# A minibinder against a VapC45 PIN-like domain

The surface this binder covered in the models ran from the loops near the target's N terminus, across an exposed β-strand, and onto a helical face lined with both oily and charged side chains. The target was a VapC45 PIN-like domain-containing protein from Nostocaceae, and the binder was a 66-residue chain with a helix and three strands. Every structure and outcome described here came from a model's prediction, and none from an experiment.

Target sequence: MTIAIHDEYFGKDAQDVEWLPEVGKRGWVVLTKDGKISNNRLERIAVARAQIKMFTFASQSLSGEEMAGILLQAIVPMKRFVSKHPAPFIAKIYRDGHLDMWKDAQMLLEELQEF

Starting binder: MKKKKTRLEVESIHPDGSEGYTVSFVLSEDLDDEEELAEARKILAKFFEESPDDILAIRLEEVEEQ

A model of the two together, with the target as the first chain:
């Protein structure tokens, strides 16, 4: 199960509320192709509520070939990152496959508390 | 002796939250088999190109190869 975004990636309403909790219960990881979605406050609130571990490509306008290569490079680092860091979080995947934490659990909790 | 593998499952999610297309691979645990990687790369590239969805669910699990 996965995250639902209605509004063409720009912070549409509460569909995430129903699907994200199920993703969180299953321990699945979410990947977004476009980092602009993670800049959306509603998206970050949904991630925090559902305790989601999310990754997003740091680069924009990646081809399918580029995304495939980056994801395959990042699989092993992602497995380690997921085991090391508690939910929720949003991390970036860079072209060389390395990962950086962008929003950790404390930051996301603070956003949720202010919502 | 059983060989450990990683199952990578990638599912696209339509903007309305309904489930879209899914691709699944069983790869060597450390992803060191060049032929497996080349095949996975081709399939995944097409999936990313053809899927309209920006949101993906990814499942990684250890499996045992027959």
């Amino acid at each position: 199960m996965t995250i639902a975004i209605h509004d063409e990636y720009f912070g549409k309403d509460a569909q995430d509320v129903e699907w994200l909790p199920e993703v969180g219960k299953r321990g699945w990881v979410v990947l977004t192709k476009d980092g602009k979605i993670s800049n959306n406050r509603l998206e970050r609130i949904a991630v925090a509520r559902a305790q989601i571990k999310m990754f997003t490509f740091a680069s924009q306008s990646l081809s399918g070939e580029e995304m495939a290569g980056i994801l395959l490079q990042a699989i092993v680092p992602m497995k380690r990152f997921v085991s090391k860091h508690p939910a929720p979080f949003i991390a970036k995947i860079y072209r060389d496959g390395h990962l950086d934490m962008w929003k950790d659990a404390q930051m996301l909790l603070e956003e949720l508390q202010e919502f | 002796m059983k060989k450990k593998k990683t199952r990578l499952e990638v599912e696209s999610i339509h903007p309305d939250g309904s489930e879209g297309y899914t691709v699944s691979f069983v790869l060597s645990e450390d992803l060191d088999d060049e032929e497996e990687l080349a095949e996975a790369r081709k399939i995944l590239a097409k999936f990313f190109e053809e899927s309209p969805d920006d949101i993906l669910a990814i499942r990684l699990e250890e499996v045992e190869e027959q």

In each round, a script edited the best design so far, which we will call the parent.

## The binder's helix and its neighbors

Round 1 introduced Lys42Arg. Swapped into the parent, the edit did not appreciably alter predicted binding. Neither side chain at this position on the binder's helix held a steady contact with the target, so the exchange of positive charges presumably had little to act on. The binder shifted, bringing its Leu31 against target Val76, but the parent stayed.

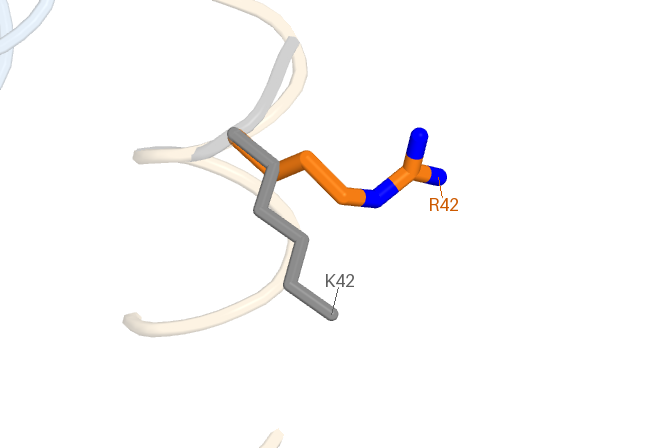
Lys42Arg, with no target residue near enough to draw; close-ups show the old side chain in gray, the new one in orange and target residues in blue. The close-ups each come from a single predicted structure, whose polar contacts are dashed; the discussion ignores those that don't recur across predictions.

Round 2 brought Glu19Phe+Glu49Leu. Next to the parent, this variant was predicted to bind about equally well. In a binder loop, Phe19 reached target Val23, where glutamate had made no lasting contact. On the helix, Leu49 could not reproduce the glutamate's hydrogen bond to the backbone of target Gly64. The binder also moved, and gains may have offset losses. Neither edit was kept.

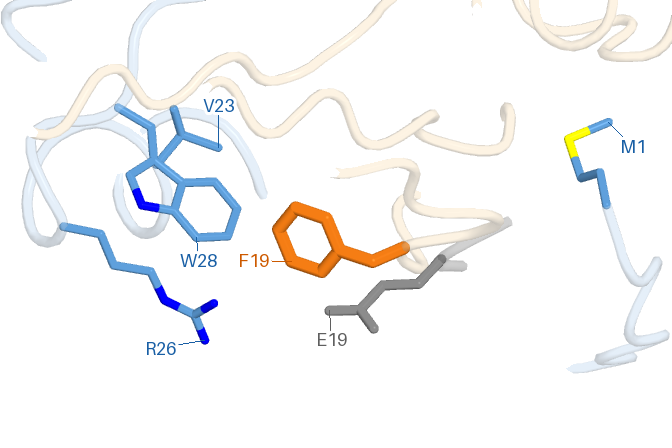
Glu19Phe, with target Met1, Val23, Arg26 and Trp28.

Round 3 paired Glu49Leu+Ile55Phe, a variant expected to bind about as tightly as the parent. Position 49 again lost its bond to target Gly64. On the binder's third strand, Ile55 had rested on target Ile37, and in the shifted complex the larger ring also reached Trp19, Thr32 and Glu43. That broader coverage came with no net advantage, and the parent remained.

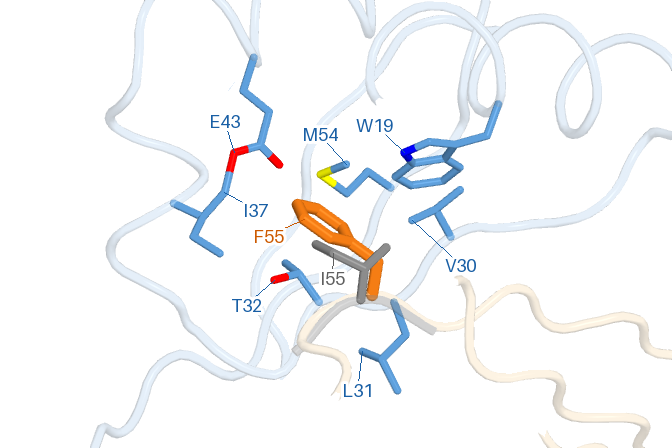
Ile55Phe, with target Trp19, Thr32, Ile37 and Glu43 among the surrounding residues.

When Arg41Tyr was modeled in round 4, the complex was essentially as stable as before. The binder's Arg41 had formed a salt bridge with target Glu65 and leaned on Leu72. Tyrosine gave up the charge pairing but lay along target Glu65, Ala68, Gly69 and Leu72. Its flat ring may have recovered in packing what was lost in charge. It was not adopted.

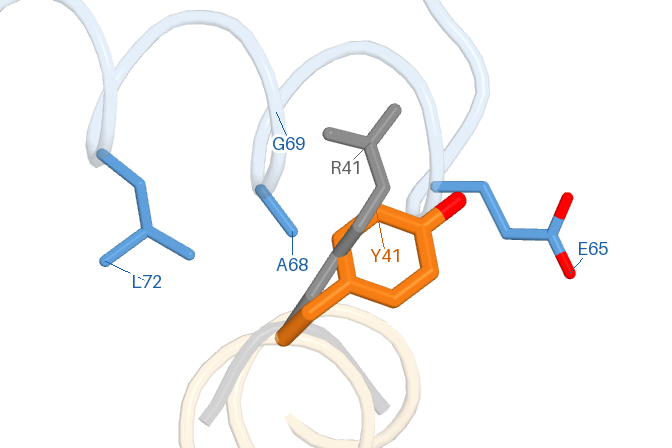
Arg41Tyr, with target Glu65, Ala68, Gly69 and Leu72.

Round 5 combined Glu9Thr+Arg41Tyr, which left predicted binding about where it was. Tyrosine covered the same stretch of target helix, while position 9, on the binder's first strand, had no steady partner before or after. With little new at the interface, the result echoed the previous round, and the parent stood.

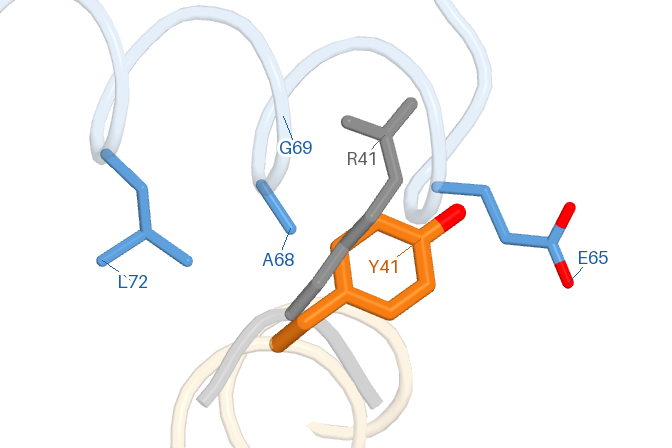
Arg41Tyr in the Glu9Thr variant, with target Glu65, Ala68, Gly69 and Leu72.

In round 6, Val10Ile+Arg41Tyr was computed to bind about as well as the parent. On the first strand, isoleucine only grazed target Leu71, as valine had, and Tyr41 repeated its packing. The binder resettled, gaining a salt bridge from its Glu11 to target Arg26 but losing backbone bonds from its Asp53 and Asp54 to target Lys33. These edits were also set aside.

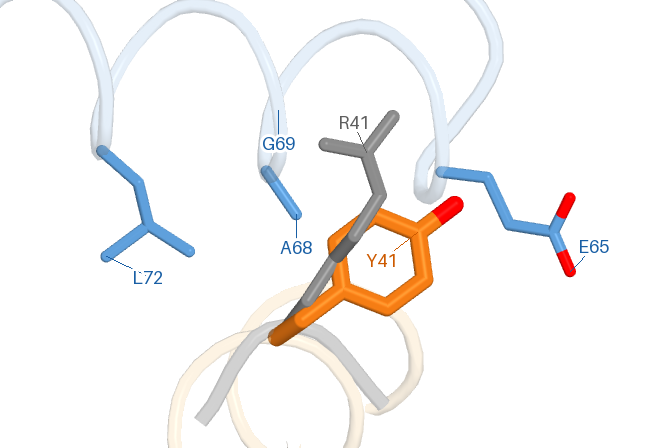
Arg41Tyr in the Val10Ile variant, with target Glu65, Ala68, Gly69 and Leu72.

## Around target Trp28 and the helical face

Round 7 made Glu11Ile+Glu62Thr, and this variant was expected to bind more tightly than the parent. On the first strand, Glu11 had merely brushed target Thr2 and Trp28, whereas isoleucine settled against Trp28, a natural partner for a nonpolar side chain. On the third strand, Thr62 formed a hydrogen bond to target Lys79, where glutamate had held nothing steadily.

The binder shifted too, so that its Leu60 reached target Met78 and its Asp54 no longer sat near the like-charged target Asp34. Any of this could have helped, and neither edit could be credited alone. Both went forward in the new parent.

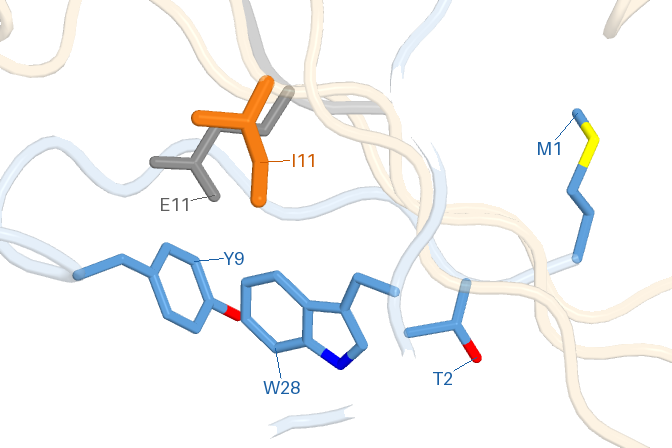
Glu11Ile, with target Met1, Thr2, Tyr9 and Trp28.

When Phe48Tyr was modeled in round 8, the complex was destabilized. From the binder's helix, Phe48 had nestled among target Lys33, Gly64, Met67, Ala68 and Leu71. Tyrosine lost Ala68, Leu71 and a backbone bond to Lys33, and the binder's Asp53 and Asp54 also let go of that lysine. The added hydroxyl probably fitted poorly in this largely nonpolar pocket, so phenylalanine stayed.

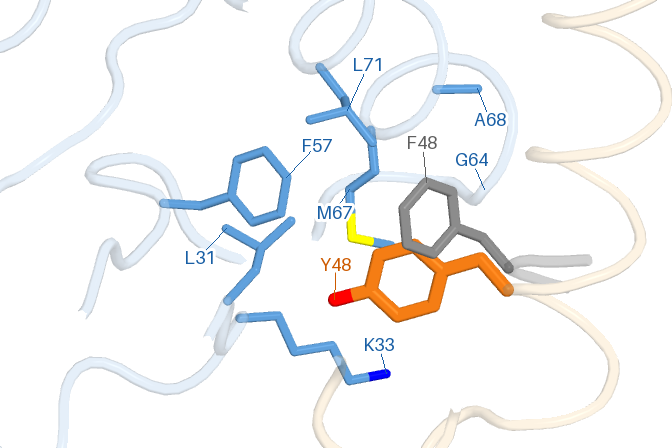
Phe48Tyr, with target Leu31, Lys33, Gly64, Met67, Ala68 and Leu71.

Round 9 tried Asp16Glu. Swapped into the parent, the edit boosted predicted binding. The aspartate, in a binder loop, had only skimmed target Ala14, Gln15 and Asp16, and the longer glutamate skimmed just Ala14. The charge was the same and no new interaction appeared, so the contacts did not explain the gain. This variant became the parent.

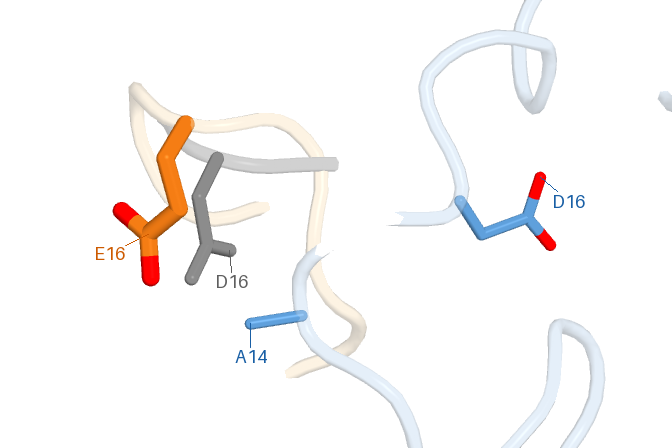
The binder's Asp16Glu, with the target's Ala14 and Asp16.

Round 10 made Leu37Ile, and next to the parent the variant bound about equally well in the model. Both side chains, on the binder's helix, lay just within reach of target Leu72. Moving a branch point probably mattered little with so marginal a contact. Leucine was retained.

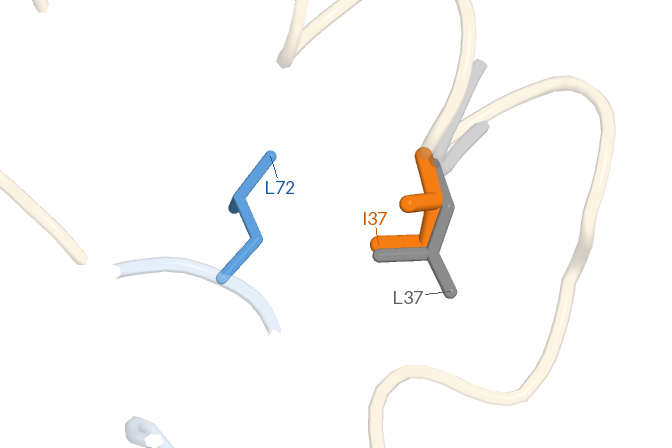
Leu37Ile, with target Leu72.

## The paired strands and the rim near target Lys79

Taken alone, Ser24Val in round 11 was expected to bind less tightly than the parent. On the binder's second strand, Ser24 had shared a backbone hydrogen bond with target Ala4. Valine lost that bond and only brushed target Thr2 and Ile3, while the binder's Thr22 came away from target His6. Valine usually suits strands, but here its branched bulk may have pushed the target's N-terminal segment out of place. Serine stayed.

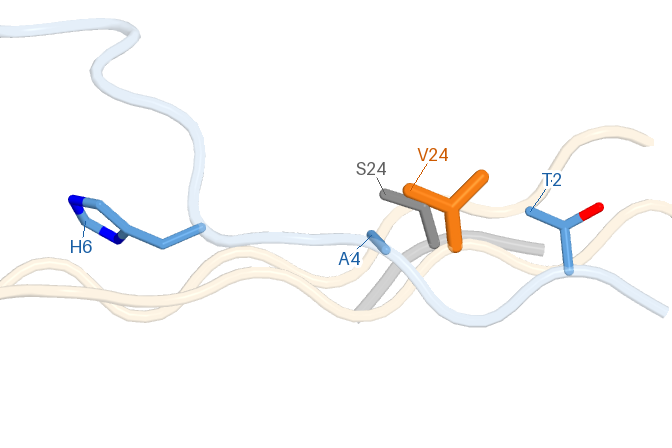
Ser24Val, with target Thr2, Ala4 and His6.

When Asp53Glu+Leu60Glu was modeled in round 12, the complex was severely destabilized. Position 53, in a binder loop, kept its backbone bond to target Lys33. On the third strand, Leu60 had lain against target Ile75, Met78 and Lys79. Glutamate made a salt bridge with Lys79 but abandoned the other two. The binder moved, its Thr6 lost a hydrogen bond to Lys79, and its Glu9 and Ile11 left target Tyr9. Putting a charge on an oily patch was the likelier cause, though the edits were never separated. Both were discarded.

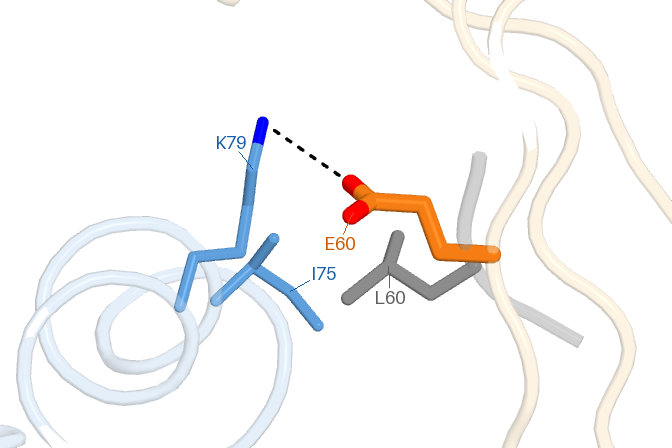
Leu60Glu, with the old binder laid onto the new pose beside target Ile75 and Lys79.

Round 13 introduced Leu56Phe, which strengthened predicted binding relative to the parent. This third-strand position paired its backbone with target Leu31 both before and after, but phenylalanine added packing against target Lys33. A lysine's long hydrocarbon stem offers a good surface for an aromatic ring, which plausibly accounted for the gain. Phe56 was carried into the new parent.

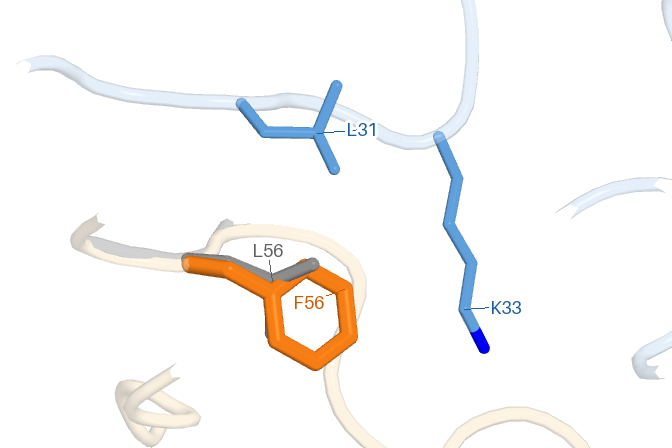
Leu56Phe, with target Leu31 and Lys33.

Round 14 tested Arg59Lys, and next to the parent this variant was predicted to bind worse. Both residues, on the third strand, leaned on target Trp28. Elsewhere, however, the binder's Ile11 left target Phe10, Ser24 lost its bond to target Ala4, and Phe25 left target Ile3. Arginine's flat guanidinium group may have held the tryptophan and its neighbors in place better than lysine could. Arginine remained.

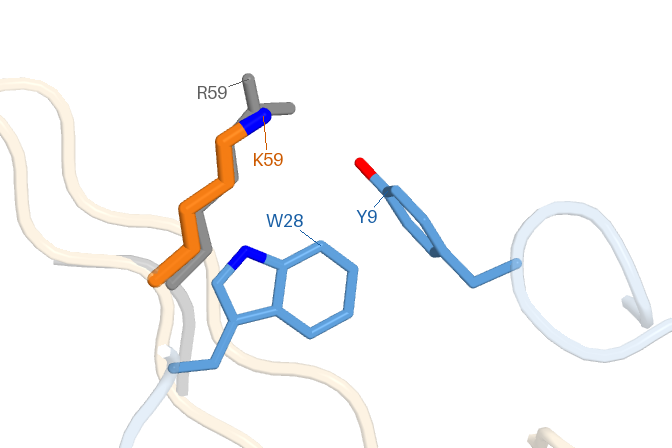
Arg59Lys, with target Tyr9 and Trp28.

Taken alone, Thr6Val in round 15 was expected to bind far less tightly than the parent. On the first strand, Thr6 had hydrogen-bonded to target Lys79. Valine has nearly the same shape but no hydroxyl, and it made no steady contact. The binder's Glu29 picked up a salt bridge with that lysine, yet its contacts with target His6, Tyr9 and Phe10 thinned. The hydroxyl seemed to help seat the whole sheet, and threonine was kept.

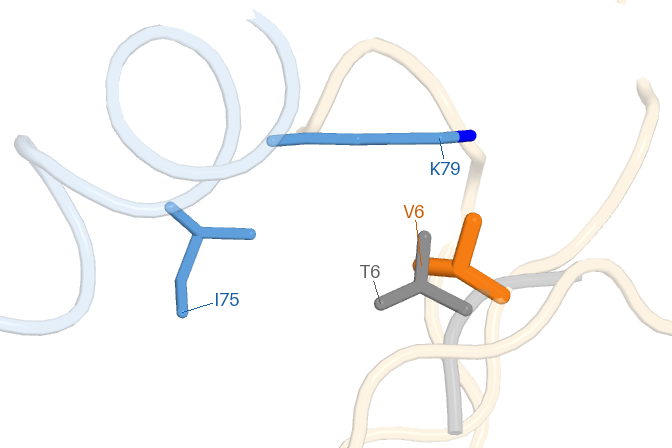
Thr6Val, with target Ile75 and Lys79.

## Where the helix meets the third strand

When Ala45Lys was modeled in round 16, the complex was largely unaffected in stability. On the binder's helix, alanine had touched target Glu65. Lysine reached Gly64 as well, but formed no salt bridge with the glutamate. Meanwhile the binder's Phe48 lost some packing and its Glu49 lost the bond to Gly64, perhaps cancelling any benefit. The parent was unchanged.

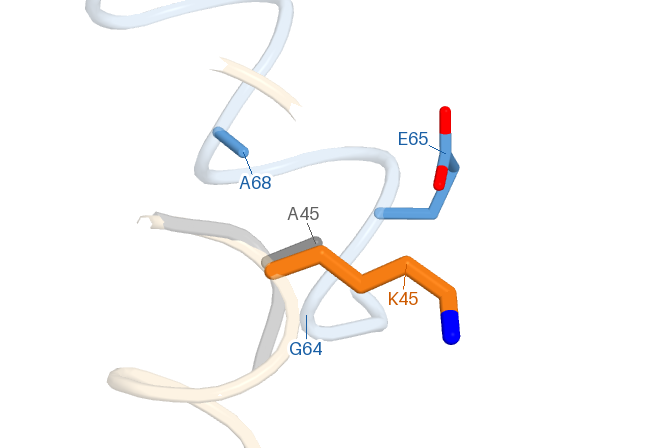
Ala45Lys, with target Gly64, Glu65 and Ala68.

Round 17 made Ile58Ala. Swapped into the parent, it impaired predicted binding. On the third strand, Ile58 had packed against target Val29 and Leu31. Alanine preserved the backbone bond to Val29 and still touched Leu31, but lost the packing on Val29. The binder's Phe48 also left target Leu31, suggesting that the smaller side chain had loosened a shared hydrophobic cluster. Isoleucine stayed.

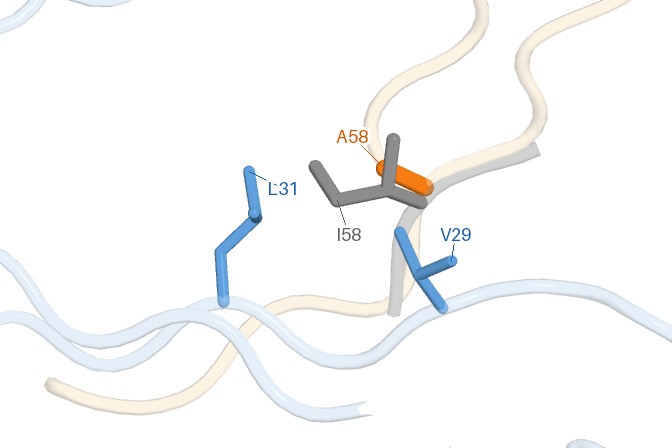
Ile58Ala, with target Val29 and Leu31.

Round 18 took Ile55Phe by itself, and the variant was predicted to bind about as well as the parent. By now the binder's Ile55 already reached target Trp19, Thr32 and Ile37, and the ring covered the same residues. Extra bulk apparently found nothing more to hold, so the edit was not kept.

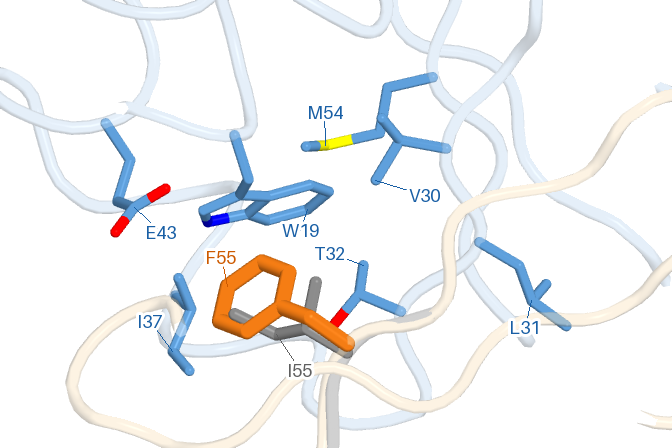
Ile55Phe, with target Trp19, Thr32 and Ile37 among the surrounding residues.

## The whole interface

The best design overall carried Glu11Ile+Asp16Glu+Leu56Phe+Glu62Thr. It was predicted to bind far better than the starting design, and its interface was modeled with confidence.

Final binder: MKKKKTRLEVISIHPEGSEGYTVSFVLSEDLDDEEELAEARKILAKFFEESPDDIFAIRLETVEEQ

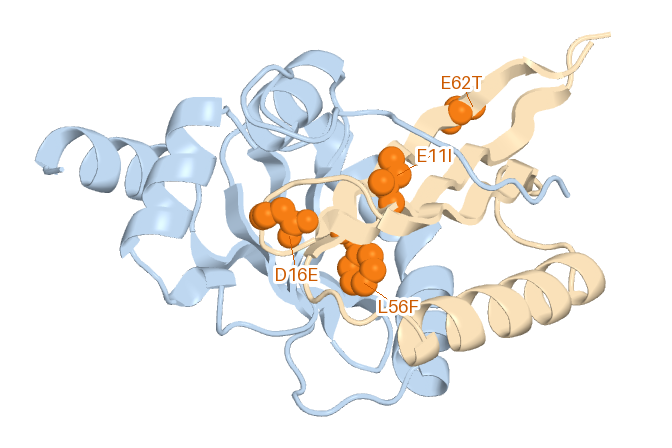
The final complex, with the target in pale blue, the binder in pale orange and the side chains that differ from the start as orange spheres.

What did this target want from a binder? The predictions favored backbone pairing between the binder's third strand and target Val29, Leu31 and Lys33, reinforced by nonpolar side chains. That meant an aromatic ring at binder position 56, a full-sized aliphatic residue at 58, and phenylalanine at 48 in the adjoining pocket.

Toward target Lys79, they favored the hydroxyl of binder Thr6 and probably the hydrophobic Leu60. Around target Trp28, they favored arginine at binder position 59, while the target's N-terminal segment suited a small serine at 24. Ile11 and Thr62 were favored as a pair, and Glu16 for reasons the contacts left open. Binder positions 37, 41, 42, 45 and 55 tolerated the alternatives tried.

The models argued against adding a hydroxyl at binder position 48, removing one at 6, shrinking 58, or placing valine at 24 or lysine at 59. Above all among the polar substitutions, they cautioned against trading the oily packing at 60 for a charge, even one that found a salt bridge.